The starting design was a 64-residue minibinder that sat against its target, a hydrogenase maturation protease from a Verrucomicrobiota bacterium, in two ways. Its second strand paired with a target strand through backbone hydrogen bonds, and its second helix lay across a neighbouring, largely hydrophobic surface.

Target sequence: MKISRRPTLIIGYGNPLRGDDAFGWHAAHRLVTLAQGKSVRVLPAHQLTPELAEPISEAELVIFIDASHQGEPGAWQCKDIARNVLLAPDCSFAHYLTPVALLVFARMVYGACPRALLFSFTTESFGCGETLTRSAKAALPEVLQRILAIL

Starting binder: SMKINILPEYDPETEILSASYKYTPPTEDNVKNVESILKIIPAEDEINIRFLKILLKRLKEALQ

Co-folded model of the target and the binder:
């Protein structure tokens, strides 16, 4: 029988064709390389899906990275969202999932309660194209450095 | 094993899937309820269908 350590799971998500919406996706792709040799699993994704509940249930810490309209444009923030899961004893499911909704789903189906952090970049626009804005490009190394310090 | 009974409800008029839970073991009626929702939920509601399929698998495992 193997004794395995529960890893940190990093999920960076967003649509790579919609400008700064892809901030989390780009961050995750950078982390695939930058976090090599650490006990971490990195998943770039276009959107959150219910199937992610299983790897979430196997993790000690889950780090979500995304883009948001909330907050000061060009800034980023880190929030501990595990407490929001404890305060949401039921849920409605929409056509797409948020990090909190996905964590609630993982708790309901797998009984899992990982620690959870959300890194959000506040974007000025979700324009078309594959290119991050200059403000998103400037924020990216700061977010990556903070995440790497946690690992 | 699953110790929480998850009770999905689907409103076809609003197309909202909701779920609540109780700290009780699931039963065969819970499996039948999920299966009945899967029969009426629109095929384009991919997130909710995938949620229900995962839930159904877990409920069936809990009853074995």
């Amino acid at each position: 029988m193997k004794i395995s350590r529960r890893p940190t799971l990093i999920i960076g998500y967003g649509n790579p064709l919609r400008g700064d919406d892809a901030f989390g996706w780009h961050a995750a792709h950078r982390l695939v390389t930058l976090a090599q040799g650490k006990s971490v699993r990195v998943l770039p994704a276009h959107q959150l899906t219910p199937e992610l509940a299983e790897p979430i249930s196997e993790a000690e810490l889950v780090i979500f990275i995304d883009a948001s309209h909330q907050g000061e444009p060009g800034a980023w923030q880190c929030k501990d969202i595990a407490r929001n899961v404890l305060l949401a004893p039921d849920c409605s499911f929409a056509h797409y999932l948020t990090p909190v909704a996905l964590l609630v789903f993982a708790r309901m189906v797998y009984g899992a309660c990982p620690r959870a952090l959300l890194f959000s970049f506040t974007t000025e626009s979700f324009g078309c194209g594959e290119t991050l804005t200059r403000s998103a490009k400037a924020a990216l190394p700061e977010v990556l450095q903070r995440i790497l310090a946690i690992l | 094993s699953m110790k929480i009974n998850i009770l999905p409800e689907y409103d076809p008029e609003t197309e909202i899937l909701s779920a609540s839970y109780k700290y009780t073991p699931p039963t065969e009626d819970n499996v039948k309820n999920v299966e009945s929702i899967l029969k009426i939920i629109p095929a384009e509601d991919e997130i909710n269908i995938r949620f229900l399929k995962i839930l159904l698998k877990r409920l069936k495992e809990a009853l074995q």

The structures and binding effects described here, however plausible, were all computed rather than measured. Each mutant was built on the best design so far, which I call the parent, and every mutation was in the binder.

The first mutant changed alanine 19 to lysine. Ala19, on the pairing strand, made a backbone hydrogen bond with the target's Cys91. Judged against the parent, the predicted hold was looser, and no reliable bound arrangement emerged. Lysine can make the same backbone bond, so the likely trouble was a long, charged side chain near the target's hydrophobic Phe93 and Met108.

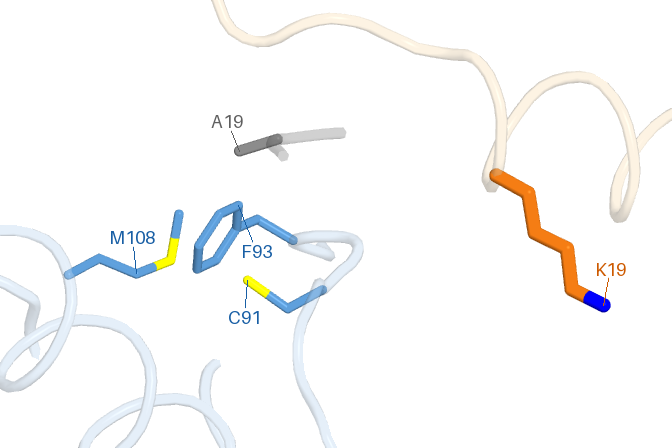
Alanine 19 to lysine, overlaid on the parent's pose near Cys91, Phe93 and Met108, with the old side chain gray, the new one orange and target residues blue. Dashes in these pictures mark polar contacts in a single prediction; some don't hold up in repeat predictions, and the text doesn't count them.

Next came serine 18 to leucine, arginine 50 to leucine and phenylalanine 51 to tyrosine. Ser18 grazed the target's Cys91 and Ser92, Arg50 formed a salt bridge with its Glu51, and Phe51 rested on its Phe93 and Phe105. The modelled complex showed impaired binding, with no dependable pose. Removing the charge pair or burying a hydroxyl could each have contributed.

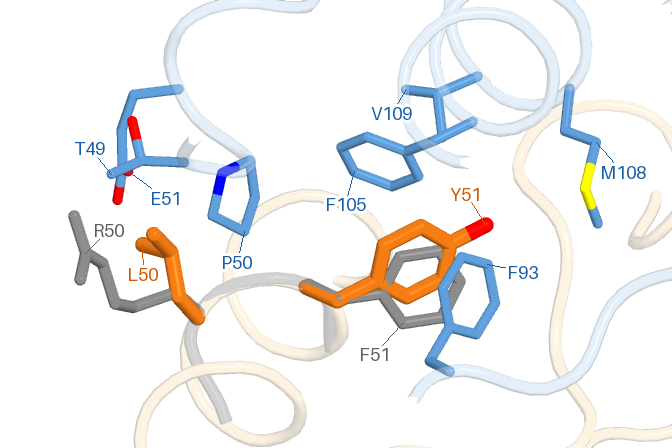
Arginine 50 to leucine and phenylalanine 51 to tyrosine, overlaid near the target's Glu51, Phe93 and Phe105.

Isoleucine 6 to proline was paired with asparagine 48 to threonine. Ile6, in the first strand, lay against the target's Met108 and Val109, while Asn48 brushed its Phe93 and Ala94. The predicted hold was weaker, and the binder's placement became uncertain. Proline lacks a backbone NH and may have disrupted the strand.

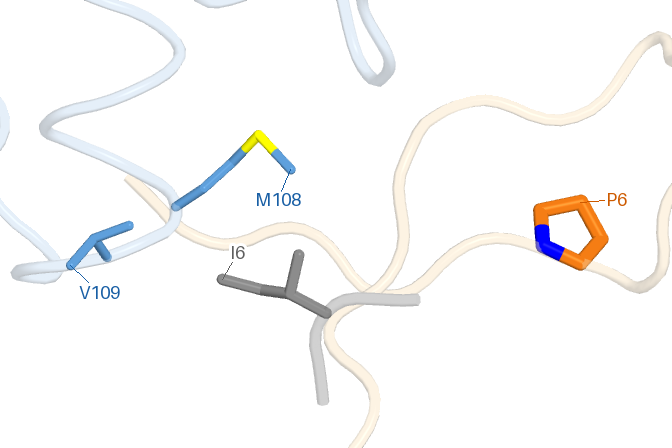
Isoleucine 6 to proline, overlaid beside the target's Met108 and Val109.

Another mutant combined aspartate 45 to leucine with phenylalanine 51 to asparagine. Asp45 only skimmed the target's His95, whereas Phe51 sat on two target phenylalanines. This pair was classed as reducing predicted affinity, and gave no trustworthy pose. I suspect the polar amide was a poor partner for those rings, though it was not tested alone.

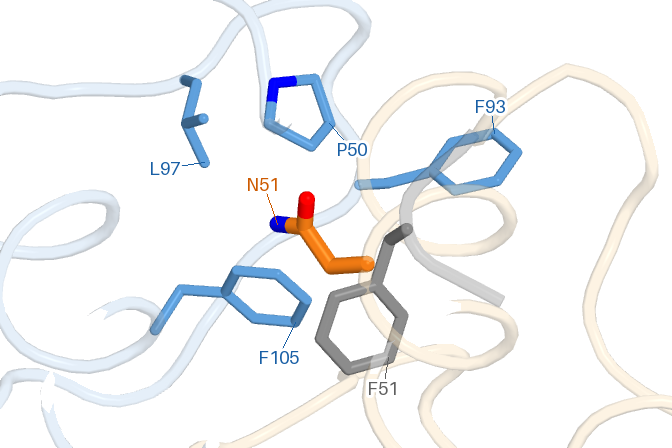
Phenylalanine 51 to asparagine among the target's Pro50, Phe93, Leu97 and Phe105.

Isoleucine 6 to leucine, leucine 17 to valine and arginine 50 to lysine went in together. The old residues supplied, respectively, packing on the target's Met108 and Val109, a backbone bond to its Phe93, and the salt bridge. The predicted effect was weaker binding, with no clear docking position. All three mutations were conservative, and the responsible one could not be identified.

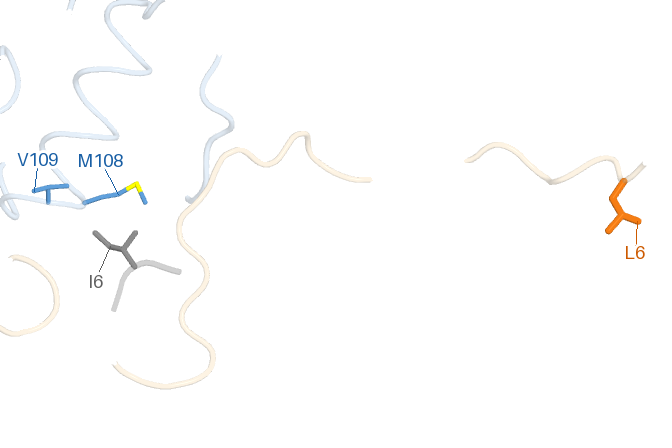
Isoleucine 6 to leucine, overlaid beside the target's Met108 and Val109.

Then came isoleucine 6 to valine with threonine 14 to lysine. Ile6 touched the target's Met108 and Val109, and Thr14 sat in a loop without steady target contact. Predicted binding got worse, again without a convincing pose, so there were no new contacts to explain it.

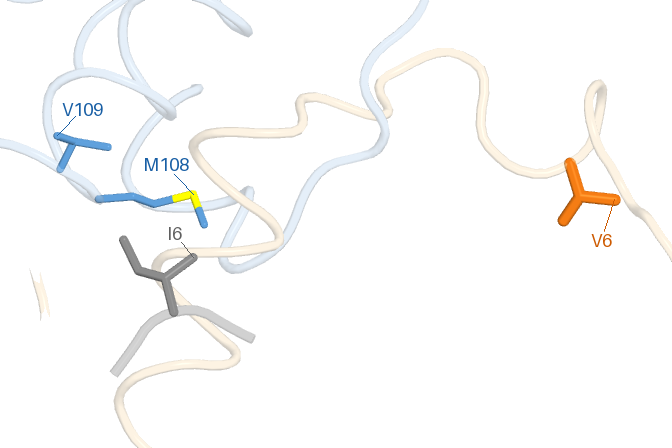
Isoleucine 6 to valine, overlaid beside the target's Met108 and Val109.

Alanine 19 to asparagine revisited the residue bonded to the target's Cys91. Against the parent, the computed hold was looser and the pose unresolved. Lysine and asparagine had each been tried alone here, and their shared result suggested that this spot had little tolerance for larger, polar side chains.

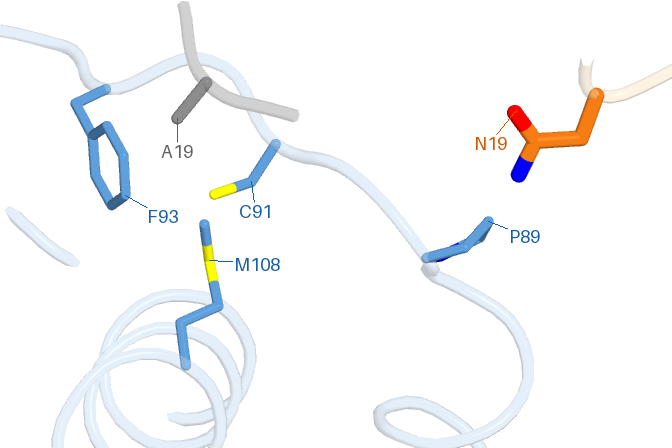
Alanine 19 to asparagine, overlaid near the target's Pro89, Cys91, Phe93 and Met108.

The next mutant carried tyrosine 21 to isoleucine and isoleucine 54 to valine. Tyr21 leaned on the target's Pro89 and Met108, and Ile54 on its Pro50, Glu51 and Phe105. The complex showed essentially unchanged predicted binding. Val54 kept all three partners, and Ile21 kept Met108 while adding a backbone hydrogen bond to the target's Asp90. The binder's Ile47 and Arg58 lost packing, so gains and losses may have cancelled. The starting design remained the parent.

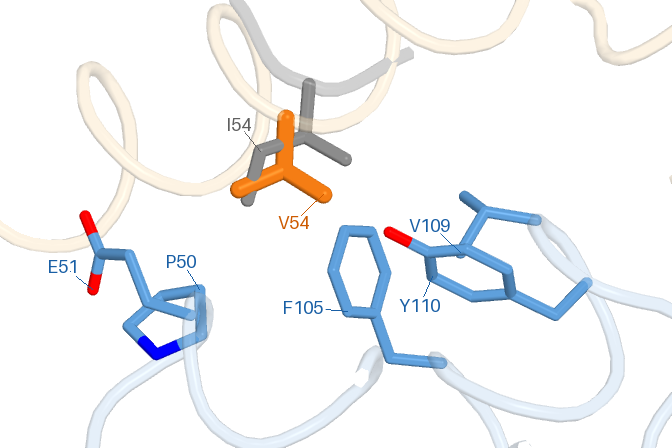
Isoleucine 54 to valine beside the target's Pro50, Glu51 and Phe105.

Phenylalanine 51 to leucine was tried alone, replacing the ring that met the target's Phe93 and Phe105. The predicted hold was much stronger. Leu51 kept both partners and also reached the target's Pro50 and Leu97. Elsewhere, the binder's Glu15 hydrogen-bonded to His95, its Asn48 to the backbone of Ala94, and its Ala19 packed on Met108. A smaller, still hydrophobic side chain probably let both helix and strand seat better. This became the parent.

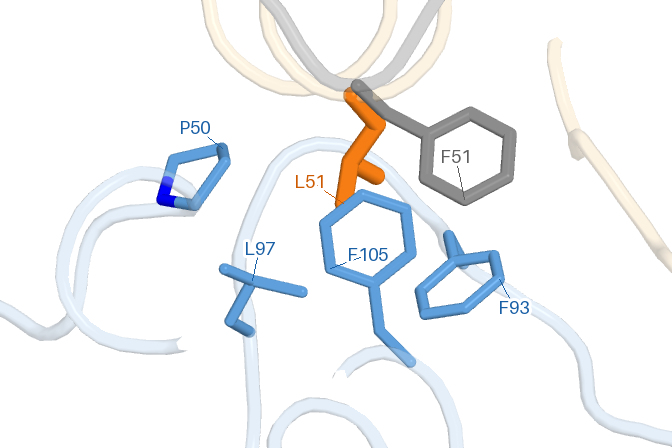
Phenylalanine 51 to leucine among the target's Pro50, Phe93, Leu97 and Phe105.

On that background came arginine 50 to leucine with isoleucine 54 to leucine. Both old residues contacted the target's Pro50 and Glu51, the arginine through its salt bridge. The pair was classed as strongly reducing predicted affinity, and no credible pose remained. Losing the charge while reshaping the side chain one turn away may have unseated the helix.

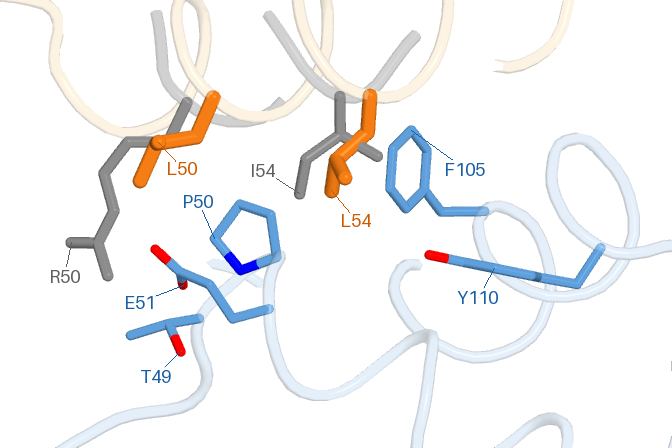
Arginine 50 and isoleucine 54, each changed to leucine, near the target's Pro50, Glu51 and Phe105.

Isoleucine 4 to phenylalanine, leucine 7 to threonine and glutamate 9 to serine followed. Ile4 just reached the target's Met108, and the other two had no lasting target contact. The expected effect was stronger binding. Phe4 packed properly on Met108, and the binder's Tyr21 gained a hydrogen bond to the target's Arg107, although Ile6 lost Val109. A ring against methionine was a plausible reason, but no mutation was isolated. All three were carried forward.

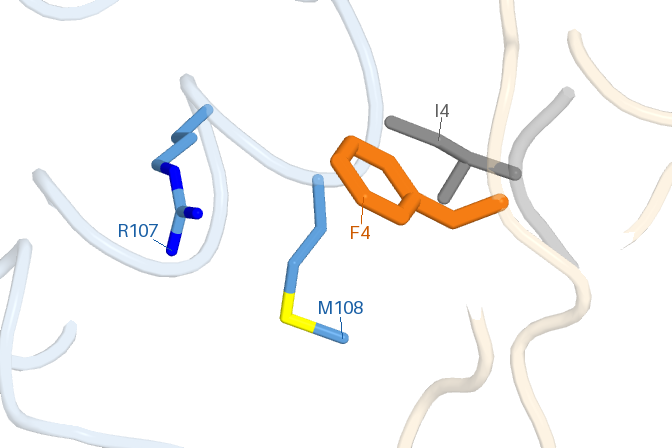
Isoleucine 4 to phenylalanine beside the target's Arg107 and Met108.

Arginine 50 to leucine was then made alone, at the residue that packed on the target's Pro50 and paired with its Glu51. Predicted binding got worse. Leu50 touched both residues but could not form the salt bridge, and the binder's Ile54 lost contact with the target's Glu51 and Tyr110. Hydrophobic contact apparently could not replace the charge pair.

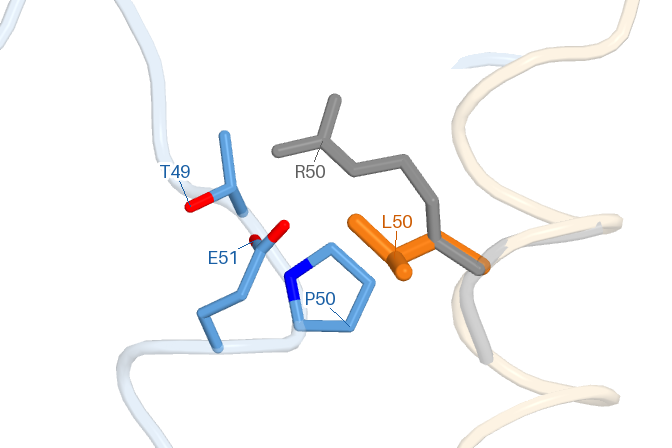
Arginine 50 to leucine beside the target's Thr49, Pro50 and Glu51.

Next were isoleucine 6 to leucine, isoleucine 47 to tyrosine and leucine 55 to isoleucine. Ile6 lay on the target's Met108, Ile47 on its Pro50, His95 and Leu97, and Leu55 grazed its Val109. Relative to the parent, the modelled hold was much looser. Leu6 kept Met108, Ile55 met the target's Phe105, and Tyr47 hydrogen-bonded to its Gln47 but left His95 and Leu97. The binder's Leu51, Ile54 and Arg58 all lost packing, which suggested a shifted helix.

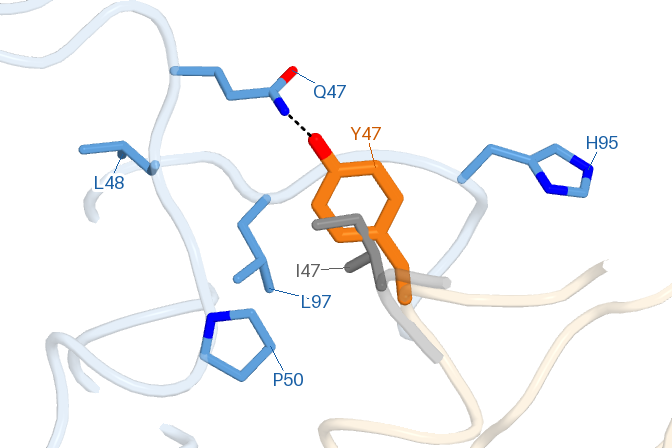
Isoleucine 47 to tyrosine near the target's Gln47, Pro50, His95 and Leu97.

Proline 12 to lysine was combined with glutamate 15 to glycine. Pro12 had no steady target contact, while Glu15 packed on and hydrogen-bonded to the target's His95. The complex showed improved predicted binding. Lys12 also stayed clear of the target, and Gly15 only brushed its Phe93, Ala94 and His95, so the contacts did not explain the gain. The turn leading into the pairing strand may have relaxed. This mutant became the parent.

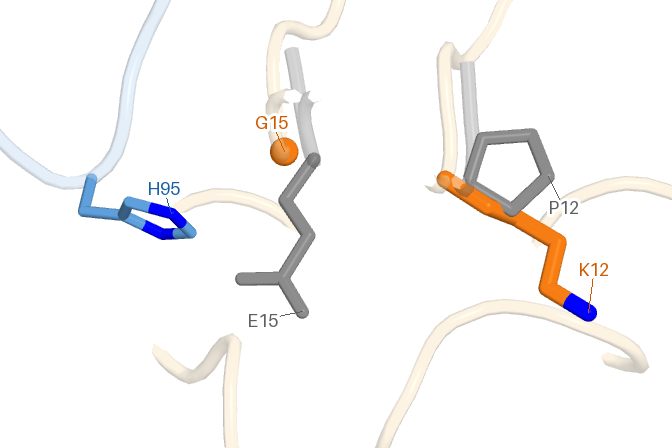
Proline 12 to lysine and glutamate 15 to glycine, with the target's His95.

Asparagine 48 to isoleucine came with leucine 51 to phenylalanine. Asn48 now only skirted the target's Phe93 and Ala94, and Leu51 sat among its Pro50, Phe93, Leu97 and Phe105. The predicted hold was weaker. Ile48 packed on Phe93 and the restored ring kept all four partners, but the binder's Ile47 and Ile54 each lost a contact. That fitted the earlier preference for leucine, suggesting that fit mattered more than bulk, though Ile48 may have contributed.

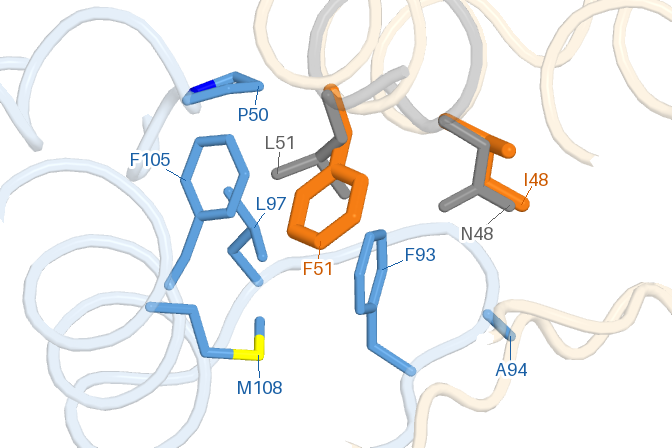
Asparagine 48 to isoleucine and leucine 51 to phenylalanine near the target's Phe93, Ala94, Leu97 and Phe105.

Isoleucine 6 to valine returned, this time with asparagine 33 to glutamine. Ile6 packed on the target's Met108, and Asn33, in the first helix, had no regular target contact. This mutant was classed as enhancing predicted affinity and became the parent. Val6 kept Met108, the binder's Ala19 packed there too, and its Tyr21 added the target's Asp90 and Val104. Since Val6 had earlier appeared in a mutant that fared worse, its effect may have depended on the background, or the companion mutations may have decided matters.

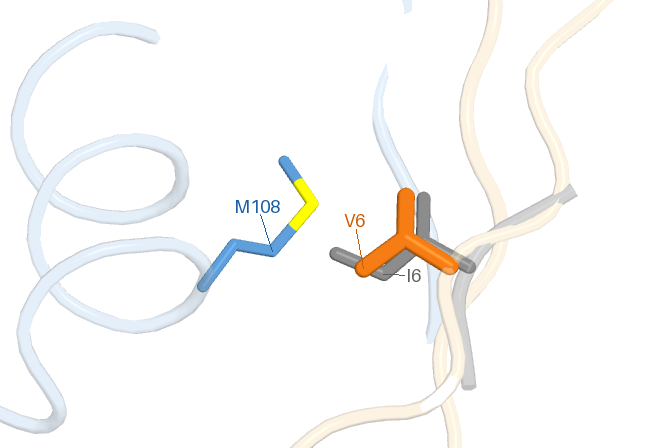
Isoleucine 6 to valine beside the target's Met108.

Methionine 2 to phenylalanine was paired with isoleucine 47 to tyrosine. Met2 touched the target's Val109, and Ile47 its Pro50 and Leu97. The predicted effect was much weaker binding. Phe2 added the target's Met108 and Tyr47 added its His95 and Tyr96, while the binder's Tyr21 lost its bond to Arg107. Both mutants containing Tyr47 had fallen sharply, hinting that the ring was too bulky, although neither tested it alone.

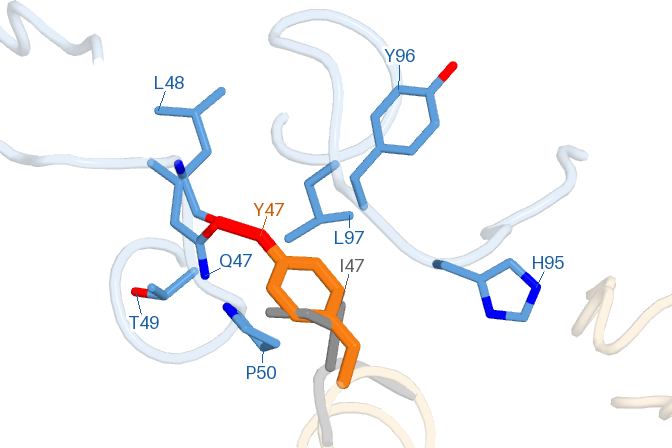
Isoleucine 47 to tyrosine near the target's Pro50, His95, Tyr96 and Leu97.

Then came glycine 15 to methionine with leucine 51 to asparagine. Gly15 lightly touched the target's Phe93, Ala94 and His95, and Leu51 filled the hydrophobic patch alongside. Predicted binding got far worse, with no reliable pose. As before, an amide at 51 probably paid for shedding water without finding a polar partner, though Met15 could also have interfered.

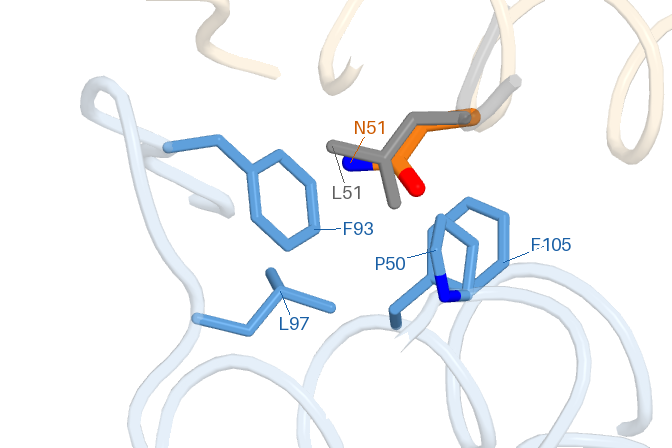
Leucine 51 to asparagine among the target's Pro50, Phe93, Leu97 and Phe105.

Isoleucine 41 to valine and aspartate 45 to asparagine altered the loop before the second helix. Ile41 had no steady target contact, and Asp45 grazed the target's His95. Judged against the parent, the predicted hold was neither firmer nor looser. Both new residues stayed just as peripheral, which probably explained it, although the binder's Tyr21 lost its bond to the target's Arg107. The parent was kept.

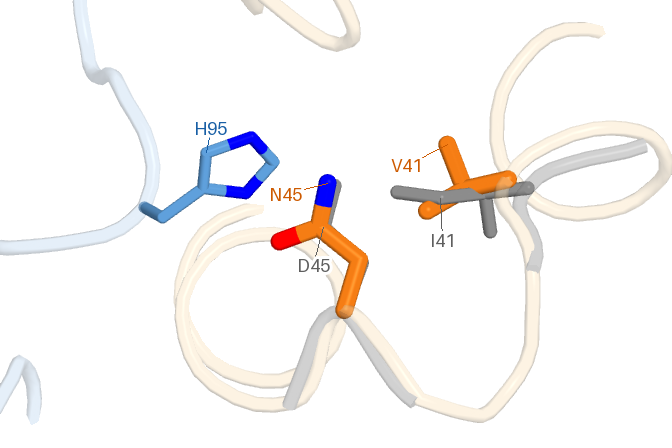
Isoleucine 41 to valine and aspartate 45 to asparagine, with the target's His95.

The best design overall was therefore the mutant that introduced Val6 and Gln33, which had inherited Phe4, Thr7, Ser9, Lys12, Gly15 and Leu51. It was predicted to bind far better than the start, with a well-defined modelled interface.

Final binder: SMKFNVTPSYDKETGILSASYKYTPPTEDNVKQVESILKIIPAEDEINIRLLKILLKRLKEALQ

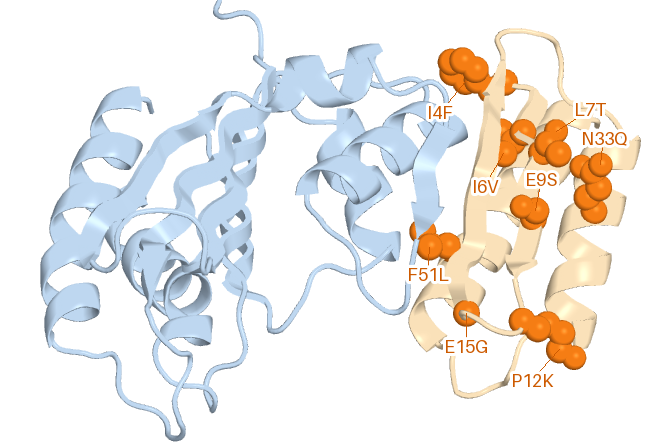
The final complex, with the target pale blue, the binder pale orange and side chains that differ from the start as orange spheres.

For this target, the predictions favored a strand whose positions 17 and 19 paired with the target's Phe93 and Cys91, with small, nonpolar alanine at 19. They also favored hydrophobic cover over the target's Met108 and Val109, supplied by the binder's Met2, Phe4, Val6, Tyr21 and Leu55.

On the helix, the clearest preference was for leucine at 51, in the patch formed by the target's Pro50, Phe93, Leu97 and Phe105. It was flanked by compact, branched side chains at 47 and 54. Arginine at 50 paired with the target's Glu51, and the binder's Arg58, which was never varied, bonded to the backbone of the target's Val109.

The predictions argued against larger polar residues at 19 and against trading Arg50 for leucine. Less certainly, since other mutations came along, they disfavored polar residues at 51, tyrosine at 47 and proline at 6. Extra contacts alone did not guarantee better predicted binding, especially when neighbouring residues lost theirs.